A minibinder against an AMP-binding protein from Vibrio tritonius

The binder covers a stretch of this AMP-binding protein made up of a largely hydrophobic helical surface, the edge of a beta strand and the loops beside them. All structures and binding outcomes here are computed, not measured.

Target sequence: AYPTETCIQQRIEETAAKLPHQVAVQSEQGFTLPTELTFAELNAHANQLAHWLVKQGVRPDSRVAVSLERSSELVVALVAILKAGGAYVPMDPGYPEDRLEYMVQDSQPVVLITTNELRSRLGAIPESIQVVNFAGELPWASEST

Starting binder, 63 residues: MARIVLPAFADPEEFRRFLEELFEGPEPGPIYVKDGRLYLARDAEEVRRIADDEDVIPRRFVN

At the start, the binder's first helix lies against the target's helices, and its second strand pairs with the target strand at A24 and Q26. Each round makes replacements in the best design so far and is compared with it.

Q: Is G36L predicted to be an improvement or a regression in binding?

A: A regression, and it is dropped. Binder G36 sits in a loop and makes a backbone hydrogen bond to target R70. With leucine, no reliable bound arrangement emerges. The loop may lack room for a bulky side chain, or need a shape that leucine adopts poorly.

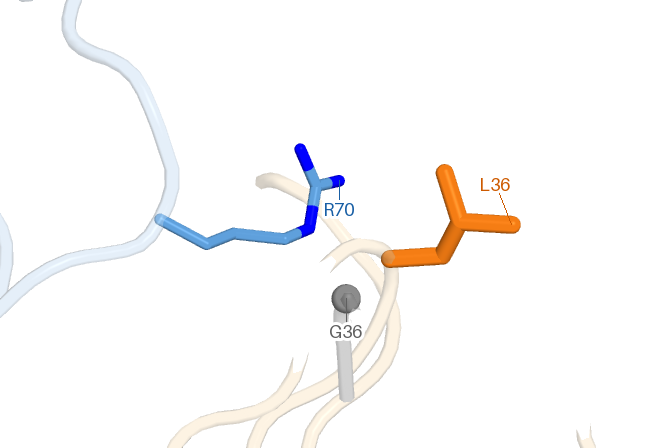
G36L beside target R70, with the old side chain in gray, the new in orange and target residues in blue. In every panel, a dashed line is a polar contact in that particular model; the text follows the consensus of the predictions, so the two can differ.

Q: Choose one label for the predicted effect of F23D: beneficial, detrimental or neutral.

A: Strongly detrimental, so phenylalanine stays. From the first helix, binder F23 rests against target R11, I12 and T15, whereas the aspartate variant cannot be placed with confidence. Even with an arginine nearby, a short charged group is probably a poor substitute for a ring covering nonpolar surface.

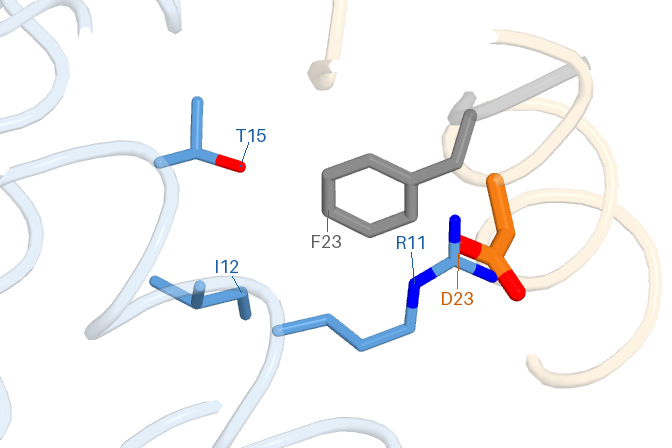
F23D with target R11, I12 and T15, the variant laid onto the earlier design's pose.

Q: How does A2W+P30I affect the computed favourability of binding?

A: It goes up greatly, and both replacements are carried forward. Binder position 2 has no lasting target contact before or after. In the second strand, P30 lay against target V23 and A24, while I30 only grazes these and Q26, but neighbouring binder I31 gains contact with target V25. Isoleucine suits a strand better than proline and may improve the pairing, though neither replacement is tested alone.

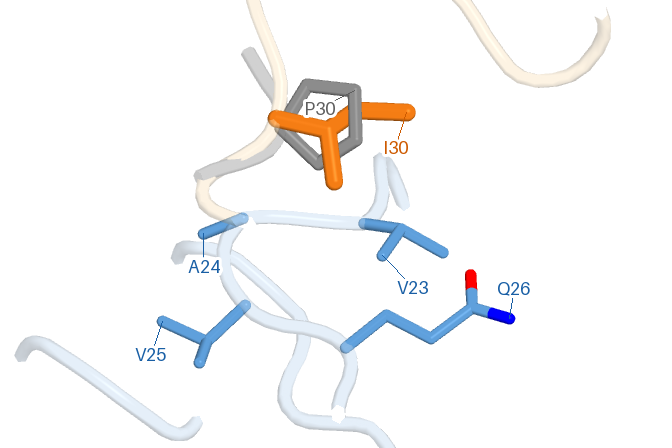
P30I with target V23, A24, V25 and Q26.

Q: Could you let me know whether P7F+F15I+I31N is likely to hurt the interaction?

A: Yes, it is predicted to hurt badly, and is discarded. Binder P7 only brushed target R70, but helical F15 lay against target L78 and Y88, and I31 against V25 and V75 while pairing with the target strand. The variant has no dependable pose. Shrinking one hydrophobic side chain and making another polar plausibly undermines two parts of the interface at once.

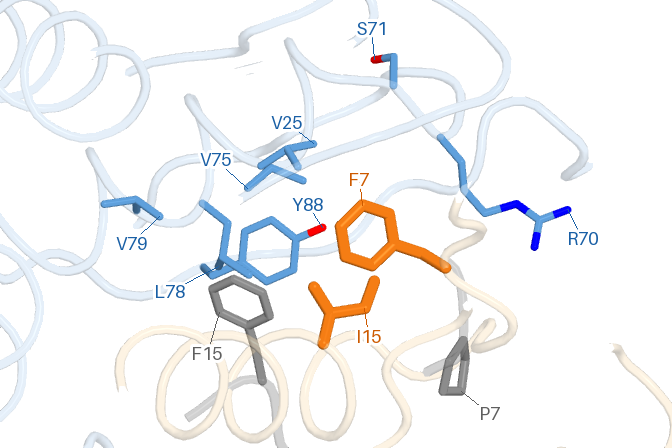
F15I and P7F with target V25, R70, S71, V75, L78, V79 and Y88.

Q: After R37K, is the binder expected to attach better than before?

A: No, about as before, and R37 is retained. Either side chain, on the binder's third strand, just skims target R70. Keeping the same charge at a marginal contact seems to matter little.

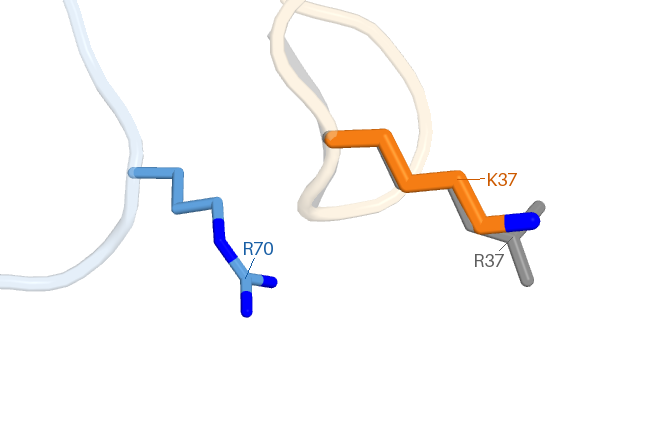
R37K beside target R70.

Q: I'm worried A10Q+D35S might wreck binding. Should I be?

A: No, predicted binding is essentially unchanged, and the pair is not adopted. In the binder's loop before the first helix, Q10 adds a faint touch on target Y95 to alanine's on P90. S35, in another loop, keeps the backbone hydrogen bond to target E28 and removes the like charge beside it, with no evident net benefit.

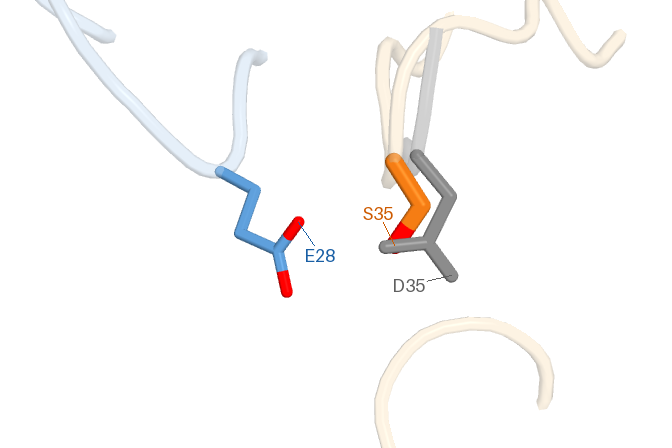
D35S beside target E28.

Q: In predicted binding, is D11K+I31T an improvement or a regression?

A: A large regression, and it is set aside. Binder loop residue 11 loses its backbone hydrogen bond to target Y88. T31 preserves the strand pairing but loses isoleucine's contacts with target V25 and V75. Binder L22 also leaves target F39, while F23 gains a backbone bond to R11. Strand pairing may need hydrophobic support, although the charge reversal at 11 could share the blame.

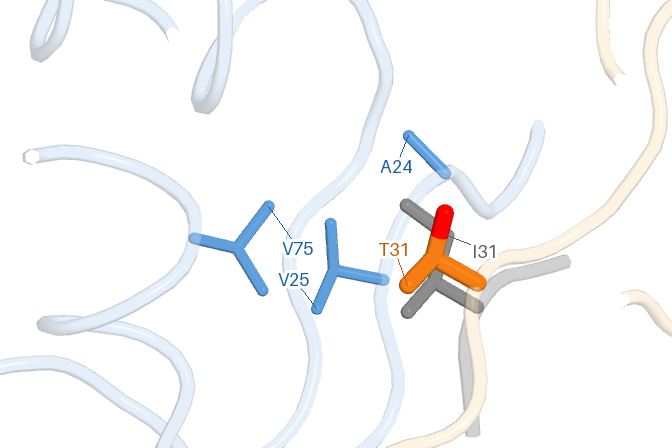
I31T with target A24, V25 and V75.

Q: Is L19F+I30Q+Y32R predicted to be beneficial, detrimental or neutral?

A: Highly detrimental, so none is kept. In the binder's first helix, F19 reaches target V75 and V79 as well as leucine's partner I8, but L22 loses target F39. On the strand, Q30 rests on target V23, and R32 meets Q26 as tyrosine did. The larger ring may displace the helix, but the strand replacements could also be responsible.

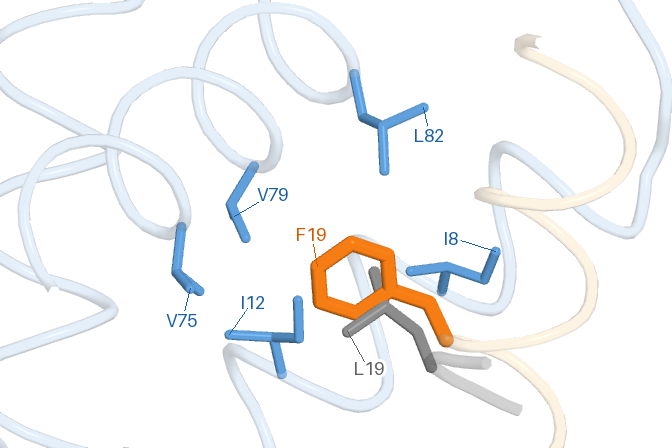
L19F with target I8, I12, V75, V79 and L82.

Q: What does P7Q+A10Y+V47Y do to the computed favourability of binding?

A: It goes down, and the variant is dropped. Binder Q7 grazes target R70 as proline did. Y10 hydrogen bonds to the backbone of target L68 and lies against L74, P90 and D92. Y47, in the second helix, turns a faint contact with target Q26 into packing and a hydrogen bond. These added contacts do not explain the decline.

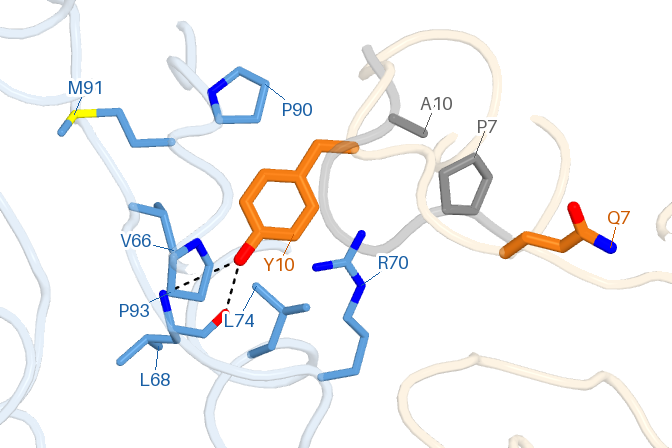
A10Y and P7Q with target V66, L68, R70, L74, P90, M91 and P93.

Q: Would you tell me whether F9Y+K34F+A51R is likely to hurt the interaction?

A: No, it is predicted to help, and all three are carried forward. Binder loop residue F9 rested on target P90. Y9 reaches R70, L74 and P90 through P93, and hydrogen bonds to the L68 backbone. F34 lies against target E28 as lysine did, and R51 in the second helix brushes Q26. Binder V33 loses its backbone bond to E28, and D35 no longer sits close to that like charge. Tyrosine, offering both a ring and a hydroxyl, is a plausible source of the gain, but is not isolated.

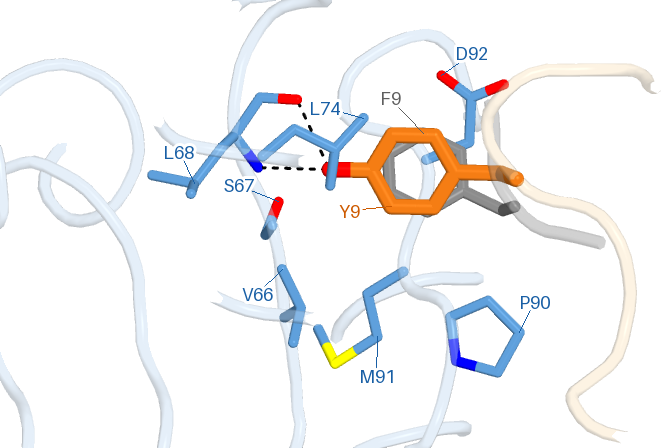
F9Y with target V66, S67, L68, L74, P90, M91 and D92.

Q: Could you say whether the binder is expected to attach better after A10P?

A: Yes, better, and this becomes the best design so far. Binder position 10 keeps its backbone hydrogen bond to target Y88, and farther away binder P28 gains contact with target Q22. Proline restricts the backbone, so it may hold the loop around Y9 in a shape suited to the target.

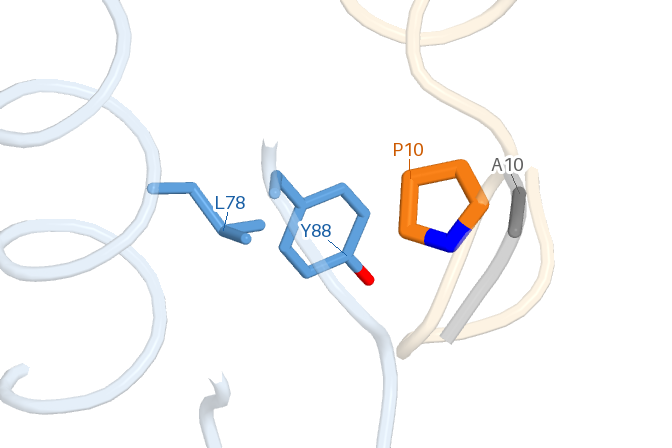
A10P with target L78 and Y88.

Q: Should I worry that P10E might spoil binding?

A: Yes, binding is predicted to worsen, so proline stays. Binder E10 loses the bond to target Y88 and only skims P90 and Y95. Binder A8, Y9 and F15 lose target R70, V66 and V79 respectively, although Y32 gains contact with E28 and L38 with R70. This fits the idea that proline steadies the loop.

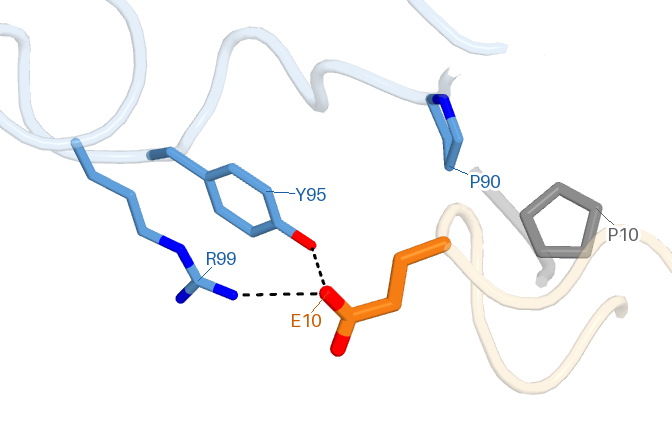
P10E with target P90, Y95 and R99, the old binder laid onto the new pose.

Q: Does I4V+V33I come out as a predicted improvement or regression?

A: A regression, and it is not kept. Binder position 4 has no consistent target contact either way. On the pairing strand, I33 retains valine's contacts, adds target S71 and V75, and restores the backbone bond to E28, but binder I30 loses target V25. The extra bulk may shift the strand, though I4V could also affect the binder's fold.

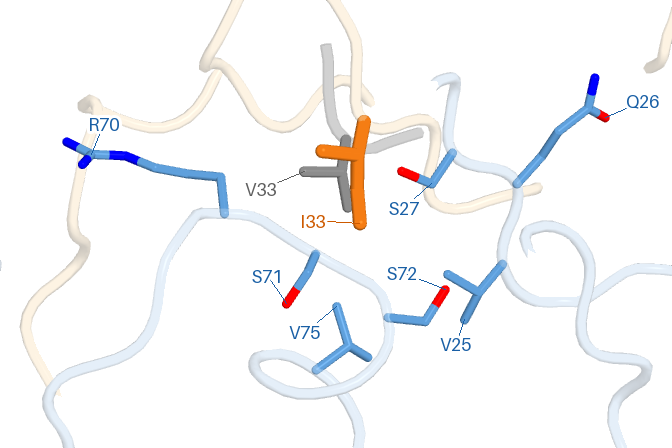
V33I with target V25, Q26, S27, R70, S71, S72 and V75.

Q: Which label fits the prediction for Y9H+V33I+F34I: beneficial, detrimental or neutral?

A: Detrimental, by a wide margin, and it is discarded. Binder H9 keeps the hydrogen bond to target L68 but gives up V66, R70, P90 and M91. I33 makes the same added contacts as before, and I34 still meets target E28. Binder P28 loses target Q22, and I30 loses V25. The smaller ring at 9 probably fills its site less well, which could add to any cost of I33.

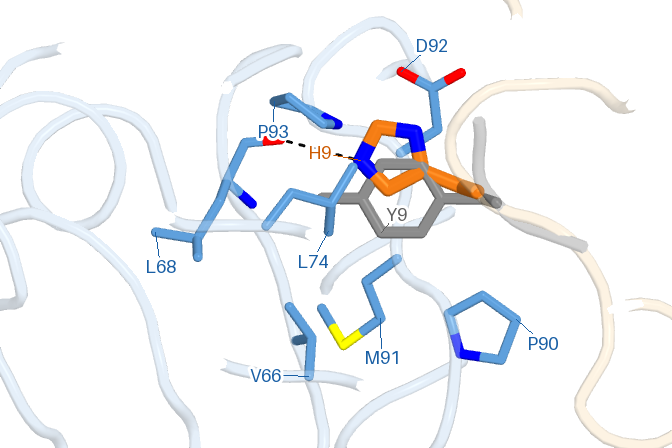
Y9H with target V66, L68, L74, P90, M91, D92 and P93.

Q: How is the modelled favourability of binding affected by L19M+Y32F+G36S?

A: It is about level, and the best design so far stands. Binder M19 touches target I12 as well as I8. F32 stays on target Q26 without tyrosine's hydrogen bond to E28, and S36 grazes R70 like glycine. Elsewhere, binder E20 replaces F23 against target I8, I30 gains Q26 and P28 loses Q22. A flexible hydrophobic residue at 19 and a small one at 36 appear tolerable.

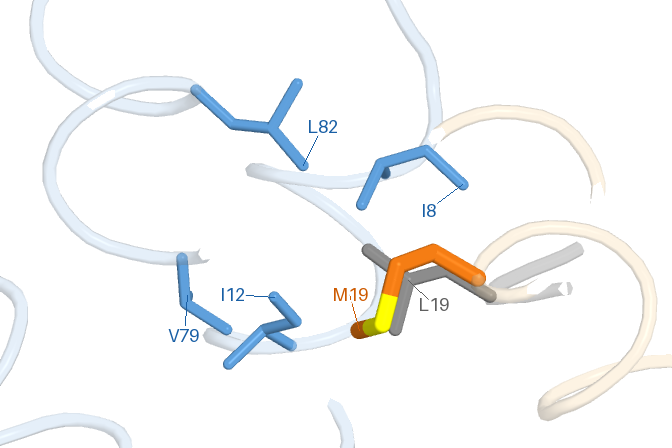
L19M with target I8, I12, V79 and L82.

Q: May I ask whether Y9W+L19Y+F23Q is likely to harm the interaction?

A: Yes, the predicted harm is severe, and it is dropped. Binder Y9 filled the site by target L68, L19 met I8, and F23 covered I8, R11, I12, T15 and F39. The variant yields no trustworthy pose. Losing the ring at 23 echoes F23D, and the larger residues at 9 and 19 may add crowding.

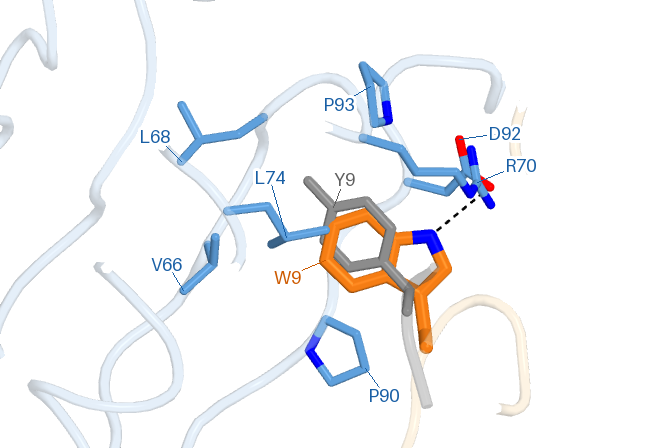
Y9W with target V66, L68, R70, L74, P90, D92 and P93.

Q: After A44E+V56A, is the binder predicted to attach better?

A: No, less well, so neither is adopted. Binder E44, in the second helix, lightly touches target V23 and Q26, where alanine made no regular contact. Loop position 56 has none either way, and binder D11 gains a backbone bond to target Y88. The contacts leave this loss unexplained.

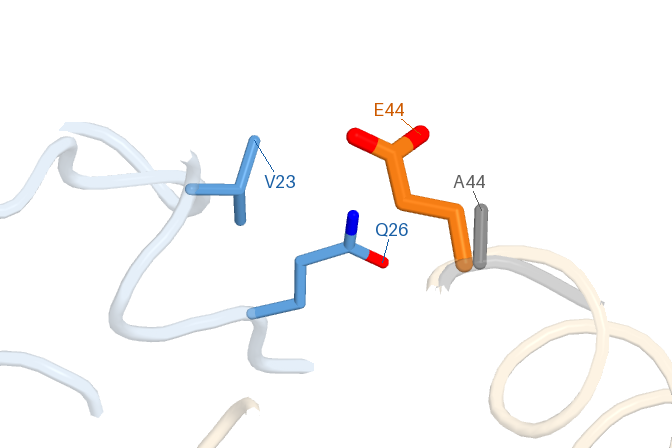
A44E with target V23 and Q26.

Q: I'm uneasy that L19Q+E20D+E27P might ruin binding. Should I be?

A: Yes, predicted binding is far worse, and the variant is set aside. Binder Q19 hydrogen bonds to the backbone of target T6 and I8 and lies against C7, I8 and R11. Position 20 trades a faint touch on target I8 for one on R11, and loop position 27 still skims Q22. Binder F15 shifts from target V79 to I8, L22 loses F39 and F23 loses I8. The polar bonds may come at the expense of the helix's hydrophobic fit.

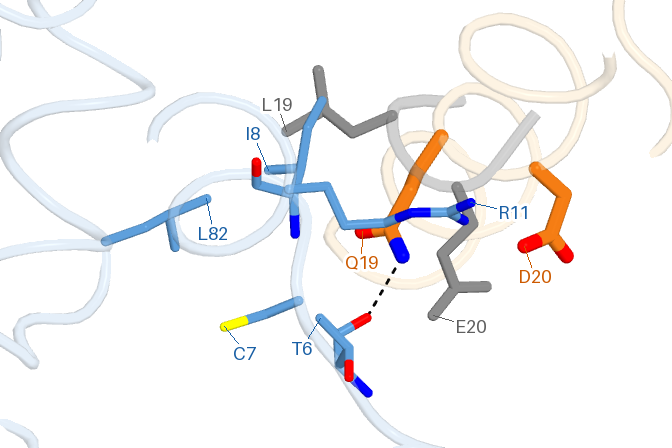
L19Q and E20D with target T6, C7, I8, R11 and L82.

The best design overall carries A2W+F9Y+A10P+P30I+K34F+A51R. It is predicted to bind far better than the start, with a confidently modelled interface.

Its sequence: MWRIVLPAYPDPEEFRRFLEELFEGPEPGIIYVFDGRLYLARDAEEVRRIRDDEDVIPRRFVN

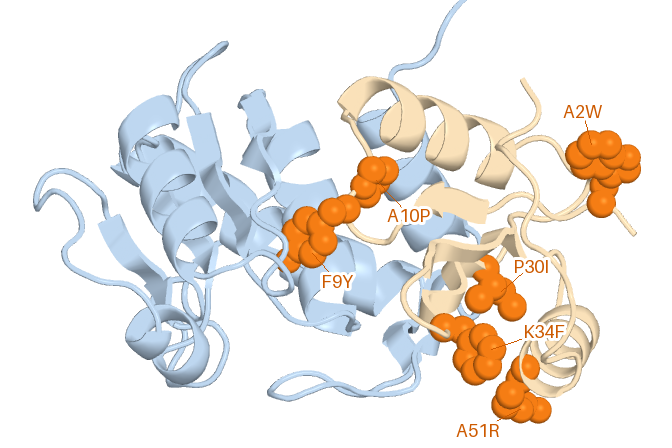
The whole final complex, with the target pale blue, the binder pale orange and side chains that differ from the start as orange spheres.

The predictions favor a hydrophobic face on the binder's first helix: F15 against target L78, V79 and L82, leucine or methionine at 19 against I8, L22 against F39, and above all F23 across I8, R11, I12, T15 and F39. In the preceding loop, they favor tyrosine at 9, reaching the target L68 backbone, and proline at 10 beside target Y88. Along the target's strand edge, they favor I30, I31 and V33, combining backbone pairing with side-chain contact around target V23 to S27.

They disfavor aspartate at binder position 23, glutamate at 10 and leucine at 36. Polar residues at 19 or 31, aromatic rings at 19, histidine or tryptophan at 9 and isoleucine at 33 also look best avoided, though each appears only alongside other replacements. Extra contacts alone are a poor guide, since several variants gain them and are still predicted to bind less well.